Designing an antibody against a flavodoxin-like protein

The target was a flavodoxin-like domain-containing protein from Lactobacillales. Its site combined loops rich in serine and threonine with exposed aromatic side chains and neighbouring helices. All structures and changes in binding described here were computed, not measured.

Target sequence: MADEGSLIIYFSLTGNTKSAAEKLQKKTGAAIYQLQPEKPYPTDYNGIVAAGEKEKDNQIHPKLGGNLPDFNQYSKIYVGYPTWWSQPPMIIHSLFEQGNFTGKEVVAFSTSASTPLADTVDVIQKLAKENGATFVVE

Starting antibody Fv: VH: EVQLVESGGGLVQPGGSLRLSCAASGYTSSNYLFNWVRQAPGKGLEWVGWISTGNGGTTYAADFKRRFTFSLDTSKSTAYLQMNSLRAEDTAVYYCAKPSGEFSPPDNFLTVWGQGTLVTVSS VL: DIQLTQSPSSLSASVGDRVTITCSASQDIRKILNWYQQKPGKAPKVLIYFADKLQSGVPSRFSGSGSGTDFTLTISSLQPEDFATYYCQQSRSTPFTFGQGTKVEIK

The predicted pose of the binder on its target:
Amino acid sequence: MADEGSLIIYFSLTGNTKSAAEKLQKKTGAAIYQLQPEKPYPTDYNGIVAAGEKEKDNQIHPKLGGNLPDFNQYSKIYVGYPTWWSQPPMIIHSLFEQGNFTGKEVVAFSTSASTPLADTVDVIQKLAKENGATFVVE
Amino acid sequence: EVQLVESGGGLVQPGGSLRLSCAASGYTSSNYLFNWVRQAPGKGLEWVGWISTGNGGTTYAADFKRRFTFSLDTSKSTAYLQMNSLRAEDTAVYYCAKPSGEFSPPDNFLTVWGQGTLVTVSS
Amino acid sequence: DIQLTQSPSSLSASVGDRVTITCSASQDIRKILNWYQQKPGKAPKVLIYFADKLQSGVPSRFSGSGSGTDFTLTISSLQPEDFATYYCQQSRSTPFTFGQGTKVEIK
């Protein structure tokens, strides 16, 4: 399939992943979409830790707010997230469940306080494979 | 390369005030936490608190929230620690420290540290 | 607040010795426990994050283990440059807290 374009989909709580996504958009010309949960996360440290823990421990994939863009016109999907609990936040699982990733290349980028992207790769690679996509390191 | 440089330490009398600075140089992300950590001579590390460059939100360890105030000058990539009503037990090296990037609980461990600035509270 | 208690407070060991330092938390912190090394006159440096993950650039003789409330830092073969004070630190919840430190002295 010829590359008809790229799509950036990201989740950002404090704006750093948003800034990284916007820089990537300027570099690539990709379309861009911010994931939001239907119900907002808490804004304090202890609240966010508790919410992320509950989601991870109970495999709660939060309901997405809004509608995902149509993936059909894109061959490459950039997936951006902050690292939570050494992996992608559970809202990224919701993305893979609701989006059509079949036949797409998935490229991950993360912004984390200290945890490297590499720590999240096993999870994001598995999500891509299970949903018919190819995980690509760029 | 990100570096943190503290300044503003010195000798001050009990009851006095001092403002410490933590200047970030090199490229930094726009949303991170400036942490303040202090160490009294011969003693362990003590977390003082942080300020978020994203929303200006602060968290203080309980012993400090009445006398210490954090602030920011984002145009200079600088955090400030205003210390008031200083006591002899506040004598310490004061470090600023940050995670590498975004506020991402619980993934916040301190990878970038300044060299520290000494505050001495003595008659 | 979450209290961290390190043991021992200090120790003396010879080059080549296996050194073990423990950290006990007053409540369950999962694996959200980090270890720092501080050499005299220097700022702390992170060695281990998330209880058992080695920070980039840290020698493999350092390792961490534990979960819940009980954690261990191990130096498999002590080197002269490992003379330092070691701190555990939790970032599970604010206020962040450190253990009181363990001073390692080379005989």

Numbering runs sequentially along each chain, and antibody residues are labelled heavy or light. At the start, heavy CDR-H3 lay against the target's Thr14–Thr17 and Thr111–Thr115 stretches, while both chains met its Tyr45 and Trp85.

Heavy Y27W + S100F produced essentially unaltered predicted binding. In CDR-H1, heavy Tyr27 had grazed target Lys23, and tryptophan found no steady partner. In CDR-H3, heavy Phe100 packed against target Ser114, but the serine's backbone hydrogen bond to Ala113 disappeared. Gains and losses may have cancelled, and the starting antibody remained the running best.

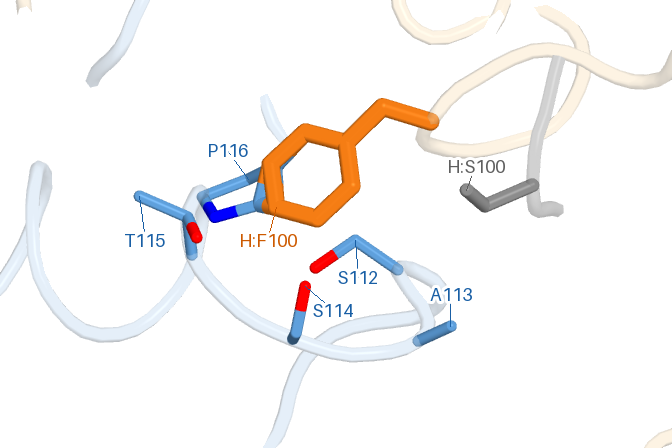
Heavy S100F beside target Ser112 through Pro116, with the old side chain gray, the new one orange and target residues blue. The close-ups each come from a single predicted structure, whose polar contacts are dashed; the text counts only contacts that most of the models share.

For the light R92Y variant, predicted binding improved. This CDR-L3 position traded a salt bridge with target Glu53 for packing against Val49 and Trp85. Burying an aromatic ring on those hydrophobic side chains was probably worth more than the charge pair. This design became the running best.

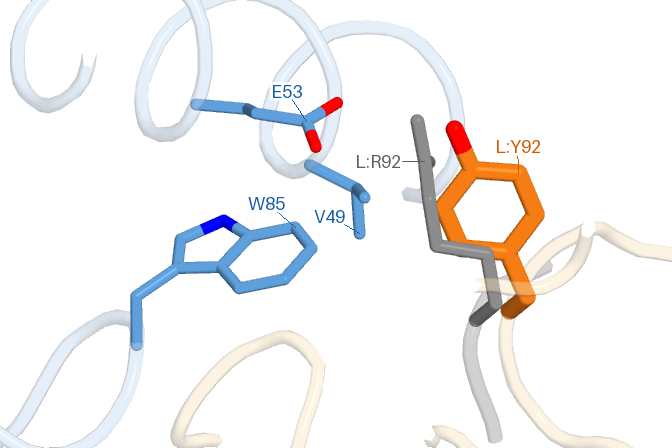
Light R92Y with target Val49, Glu53 and Trp85.

Heavy G101N + light S91T left the modelled binder sticking about as tightly as the running best. In CDR-H3, heavy Asn101 formed a backbone hydrogen bond to target Ala113, while neighbouring heavy Ser100 lost one. In CDR-L3, light Thr91 preserved the serine's backbone bond to target Tyr45. Neither mutation was kept.

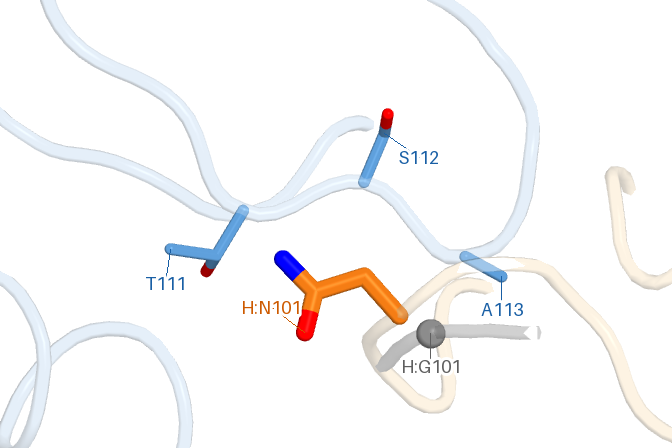
Heavy G101N with target Thr111, Ser112 and Ala113.

Per the model, heavy S104L + light T94L boosted affinity. In CDR-H3, heavy Ser104 had hydrogen-bonded to the backbone of target Ala113; leucine instead packed against Tyr45, Ile48 and Trp84. In CDR-L3, light Leu94 gave up threonine's side-chain bond to target Asn46 but retained the backbone bond and the Tyr45 packing. Better hydrophobic burial was a plausible cause, though the pose also shifted and neither mutation was tested alone. Both entered the running best.

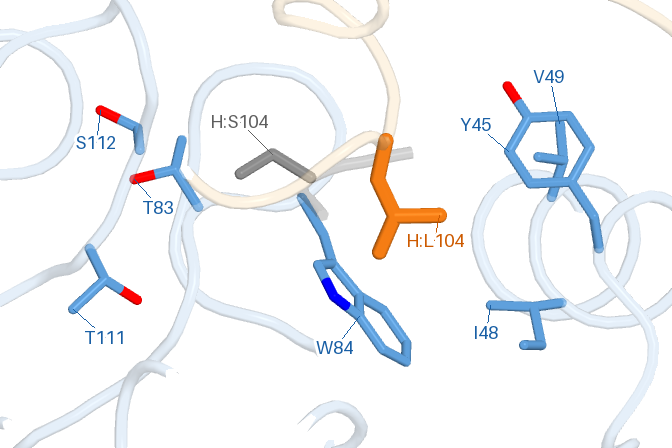
Heavy S104L with target Tyr45, Ile48, Val49, Thr83, Trp84, Thr111 and Ser112.

With light R30K + F96P, computed binding got better. In CDR-L1, light Lys30 maintained arginine's salt bridge to target Glu53, while in CDR-L3, light Pro96 gave up phenylalanine's packing on Tyr45. These local changes did not explain the gain. Elsewhere, heavy Glu102 added hydrogen bonds to the backbone of target Leu13 and Thr14, suggesting that CDR-H3 had settled more favorably. The pair was carried into the running best.

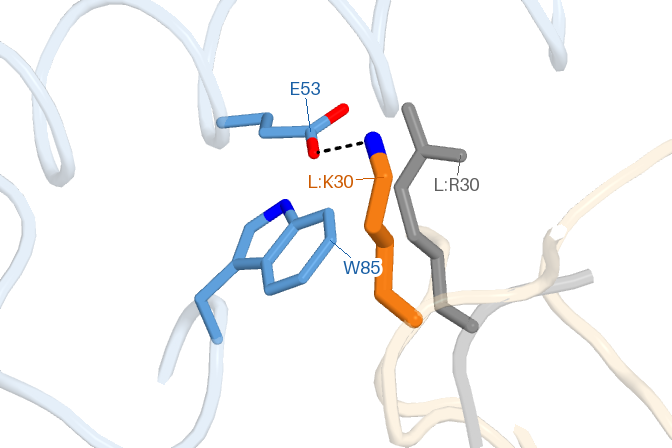
Light R30K with target Glu53 and Trp85.

Heavy W50A + light Y92W was predicted to leave the antibody far less able to bind. Heavy Trp50, in CDR-H2, had rested on target Tyr45, and light Tyr92 had by now added a Glu53 hydrogen bond to its packing. The variant could not be placed reliably. Removing one ring or enlarging the other could have been responsible, and both mutations were dropped.

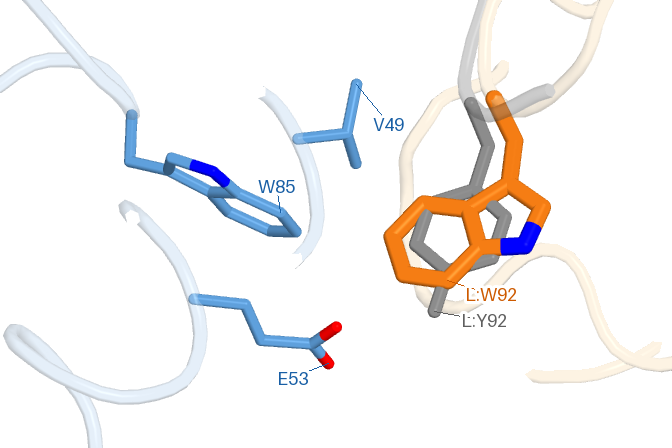
Light Y92W, laid onto the earlier design's pose, with target Val49, Glu53 and Trp85.

What heavy S100A + light I32A produced was much weaker predicted binding. The backbone bonding of heavy position 100 moved from target Ser114 to Ala113. In CDR-L1, light Ile32 had packed on target Trp85, which alanine was apparently too short to reach. The running best stood.

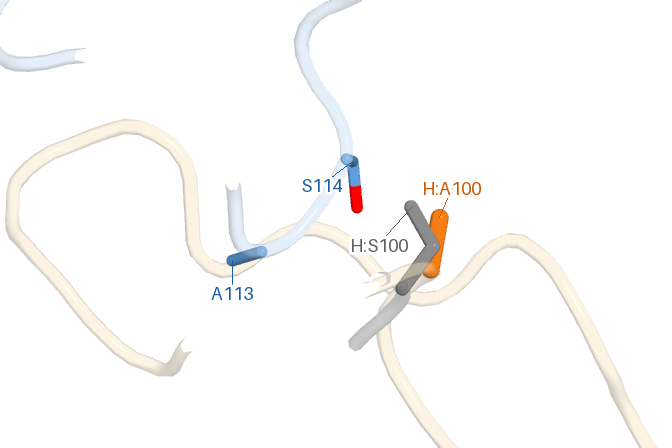
Heavy S100A with target Ala113 and Ser114.

For heavy G101N + light K53L, modelled binding deteriorated sharply, and no dependable pose emerged. The backbone of heavy Gly101 had bonded to target Asn16, while light Lys53, in CDR-L2, had only brushed Ser86 and Asp119. G101N had been tolerated earlier, so either losing the lysine mattered or the resettled CDR-H3 no longer accommodated asparagine. Neither was kept.

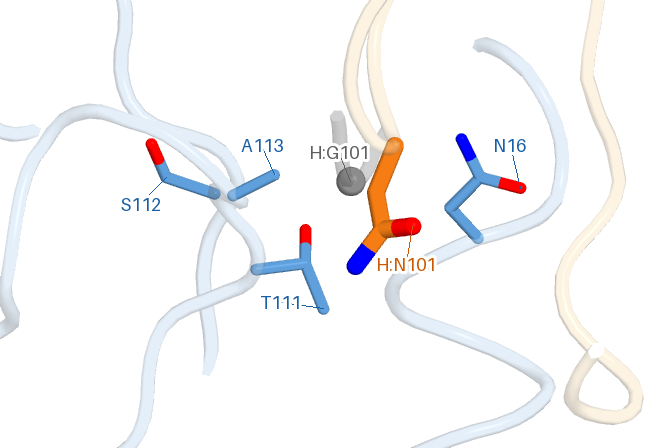
Heavy G101N with target Asn16, Thr111, Ser112 and Ala113.

Put simply, heavy E102T + T111V made the modelled binder stick far less tightly. Heavy Glu102, in CDR-H3, had hydrogen-bonded to the side chains of target Ser12, Thr14 and Thr17 and to the backbone from Leu13 to Gly15. Such a nest of donors suits a carboxylate, much as flavodoxin loops cradle phosphate. Short, neutral threonine bonded to Asn16, Ser112 and Ala113 but lost that network. Heavy position 111, later in CDR-H3, only skimmed target Ser114 with either residue, making the glutamate the likelier cause. The pair was discarded.

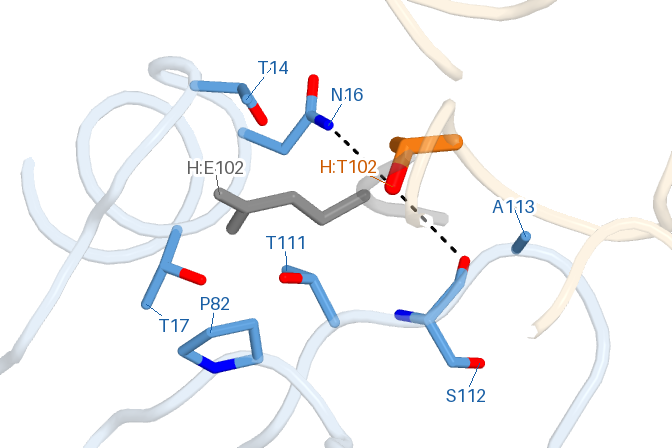
Heavy E102T with target Thr14, Asn16, Thr17, Pro82, Thr111, Ser112 and Ala113.

Per the model, heavy T111D + light S91N lowered affinity. Heavy Asp111 stayed at the fringe of the interface, and light Asn91 kept the backbone bond to target Tyr45. However, heavy Glu102 lost bonds to target Leu13 and Ser112, hinting at an indirect disturbance. The running best was unchanged.

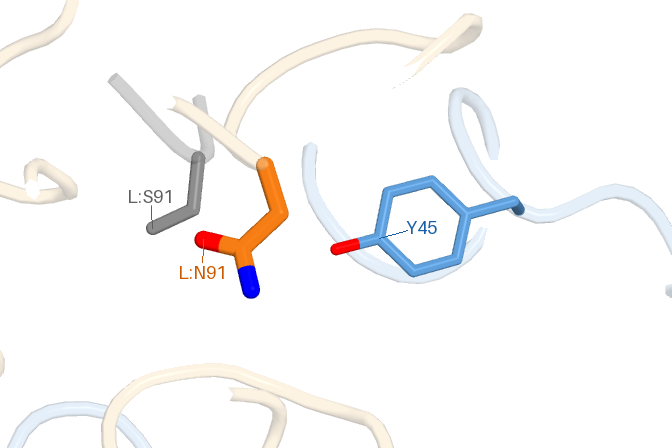
Light S91N with target Tyr45.

When it came to heavy L33P, predicted binding got much worse. Neither residue at this CDR-H1 position touched the target steadily, yet heavy Glu102 lost bonds to target Leu13 and Thr17. Proline restricts the backbone and lacks an amide hydrogen, so it may have distorted the support for CDR-H3. Leucine stayed.

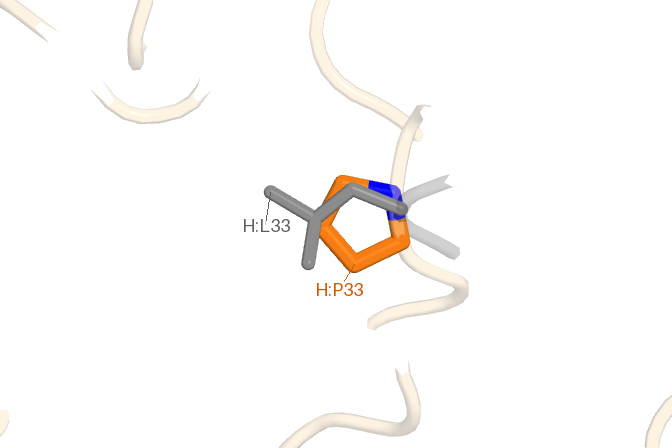
Heavy L33P, with no target residue close enough to draw.

The heavy F34M + light S91N variant was expected to be less able to bind. Heavy position 34, in CDR-H1, lacked steady target contact before and after, and light Asn91 again held target Tyr45. Heavy Glu102 lost bonds to target Leu13, Thr14 and Thr17. Both designs containing S91N had loosened this anchor, which cast suspicion on asparagine without isolating it. Neither mutation was retained.

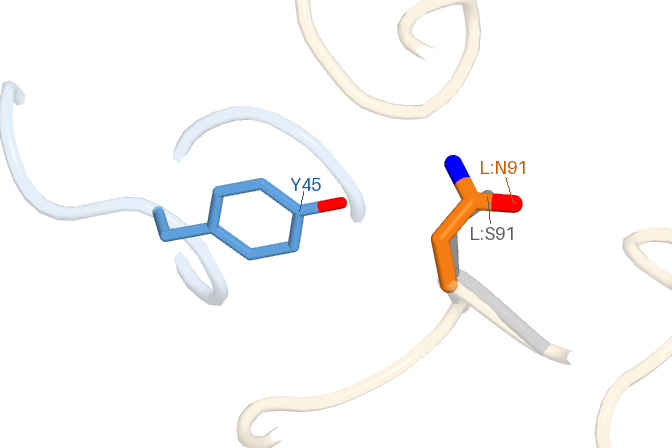
Light S91N beside target Tyr45.

Heavy S52N + S100A produced weaker computed binding. Heavy position 52, in CDR-H2, had no lasting target contact with either residue. Heavy Ala100 lost the serine's backbone bonds to target Ser114, so the hydroxyl may have helped position the loop. The milder decline than with S100A + light I32A was consistent with light Ile32 mattering too. The running best held.

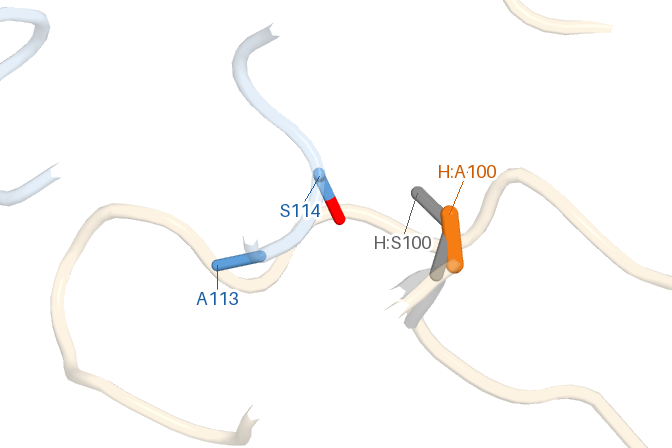
Heavy S100A beside target Ala113 and Ser114.

For heavy F103L + light L94P, predicted binding deteriorated greatly, leaving no trustworthy pose. Heavy Phe103, in CDR-H3, and light Leu94 had both packed on target Tyr45, and their backbones had bonded to Thr14 and Asn46, respectively. Leucine offered no aromatic ring and proline no amide hydrogen, so either could have undermined the fit. Both were rejected.

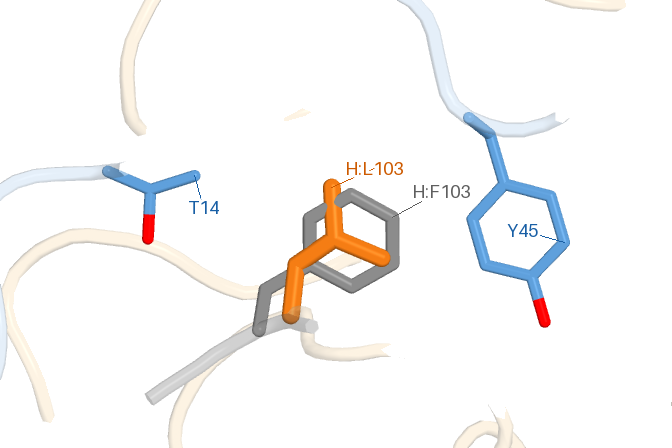
Heavy F103L with target Thr14 and Tyr45.

The overall best design carried heavy S104L and light R30K + R92Y + T94L + F96P. It had a confidently modelled interface and was predicted to bind far better than the starting antibody.

Final antibody Fv: VH: EVQLVESGGGLVQPGGSLRLSCAASGYTSSNYLFNWVRQAPGKGLEWVGWISTGNGGTTYAADFKRRFTFSLDTSKSTAYLQMNSLRAEDTAVYYCAKPSGEFLPPDNFLTVWGQGTLVTVSS VL: DIQLTQSPSSLSASVGDRVTITCSASQDIKKILNWYQQKPGKAPKVLIYFADKLQSGVPSRFSGSGSGTDFTLTISSLQPEDFATYYCQQSYSLPPTFGQGTKVEIK

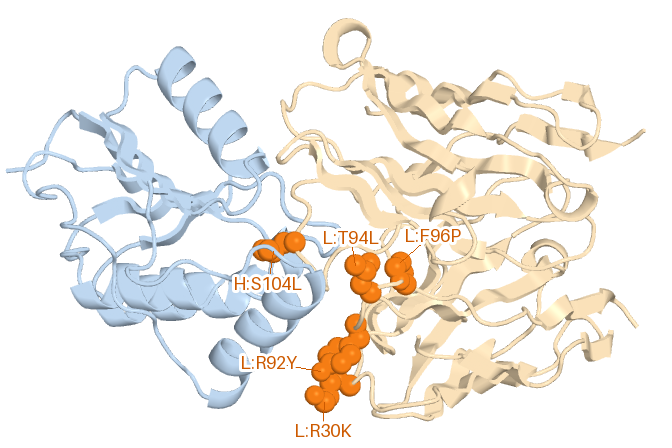
The final complex, with the target pale blue, the antibody pale orange and side chains that differ from the start as orange spheres.

For this target, the predictions favored a carboxylate at heavy 102, reaching into the target's Ser12–Thr17 stretch, with heavy Ser100 and Asp107 holding its Ser114 region. They favored hydrophobic cover nearby: heavy Trp50, heavy Phe103 and light Leu94 on target Tyr45, heavy Leu104 against target Leu13, Pro82 and Trp84, and light Ile32 and Tyr92 on target Trp85. A positive side chain at light 30 remained paired with target Glu53. The clearest single gain came from tyrosine at light 92, and the clearest single loss from proline at heavy 33. With less certainty, because the mutations came in pairs, the predictions argued against shrinking the anchoring side chains, placing asparagine at light 91 or introducing proline at light 94.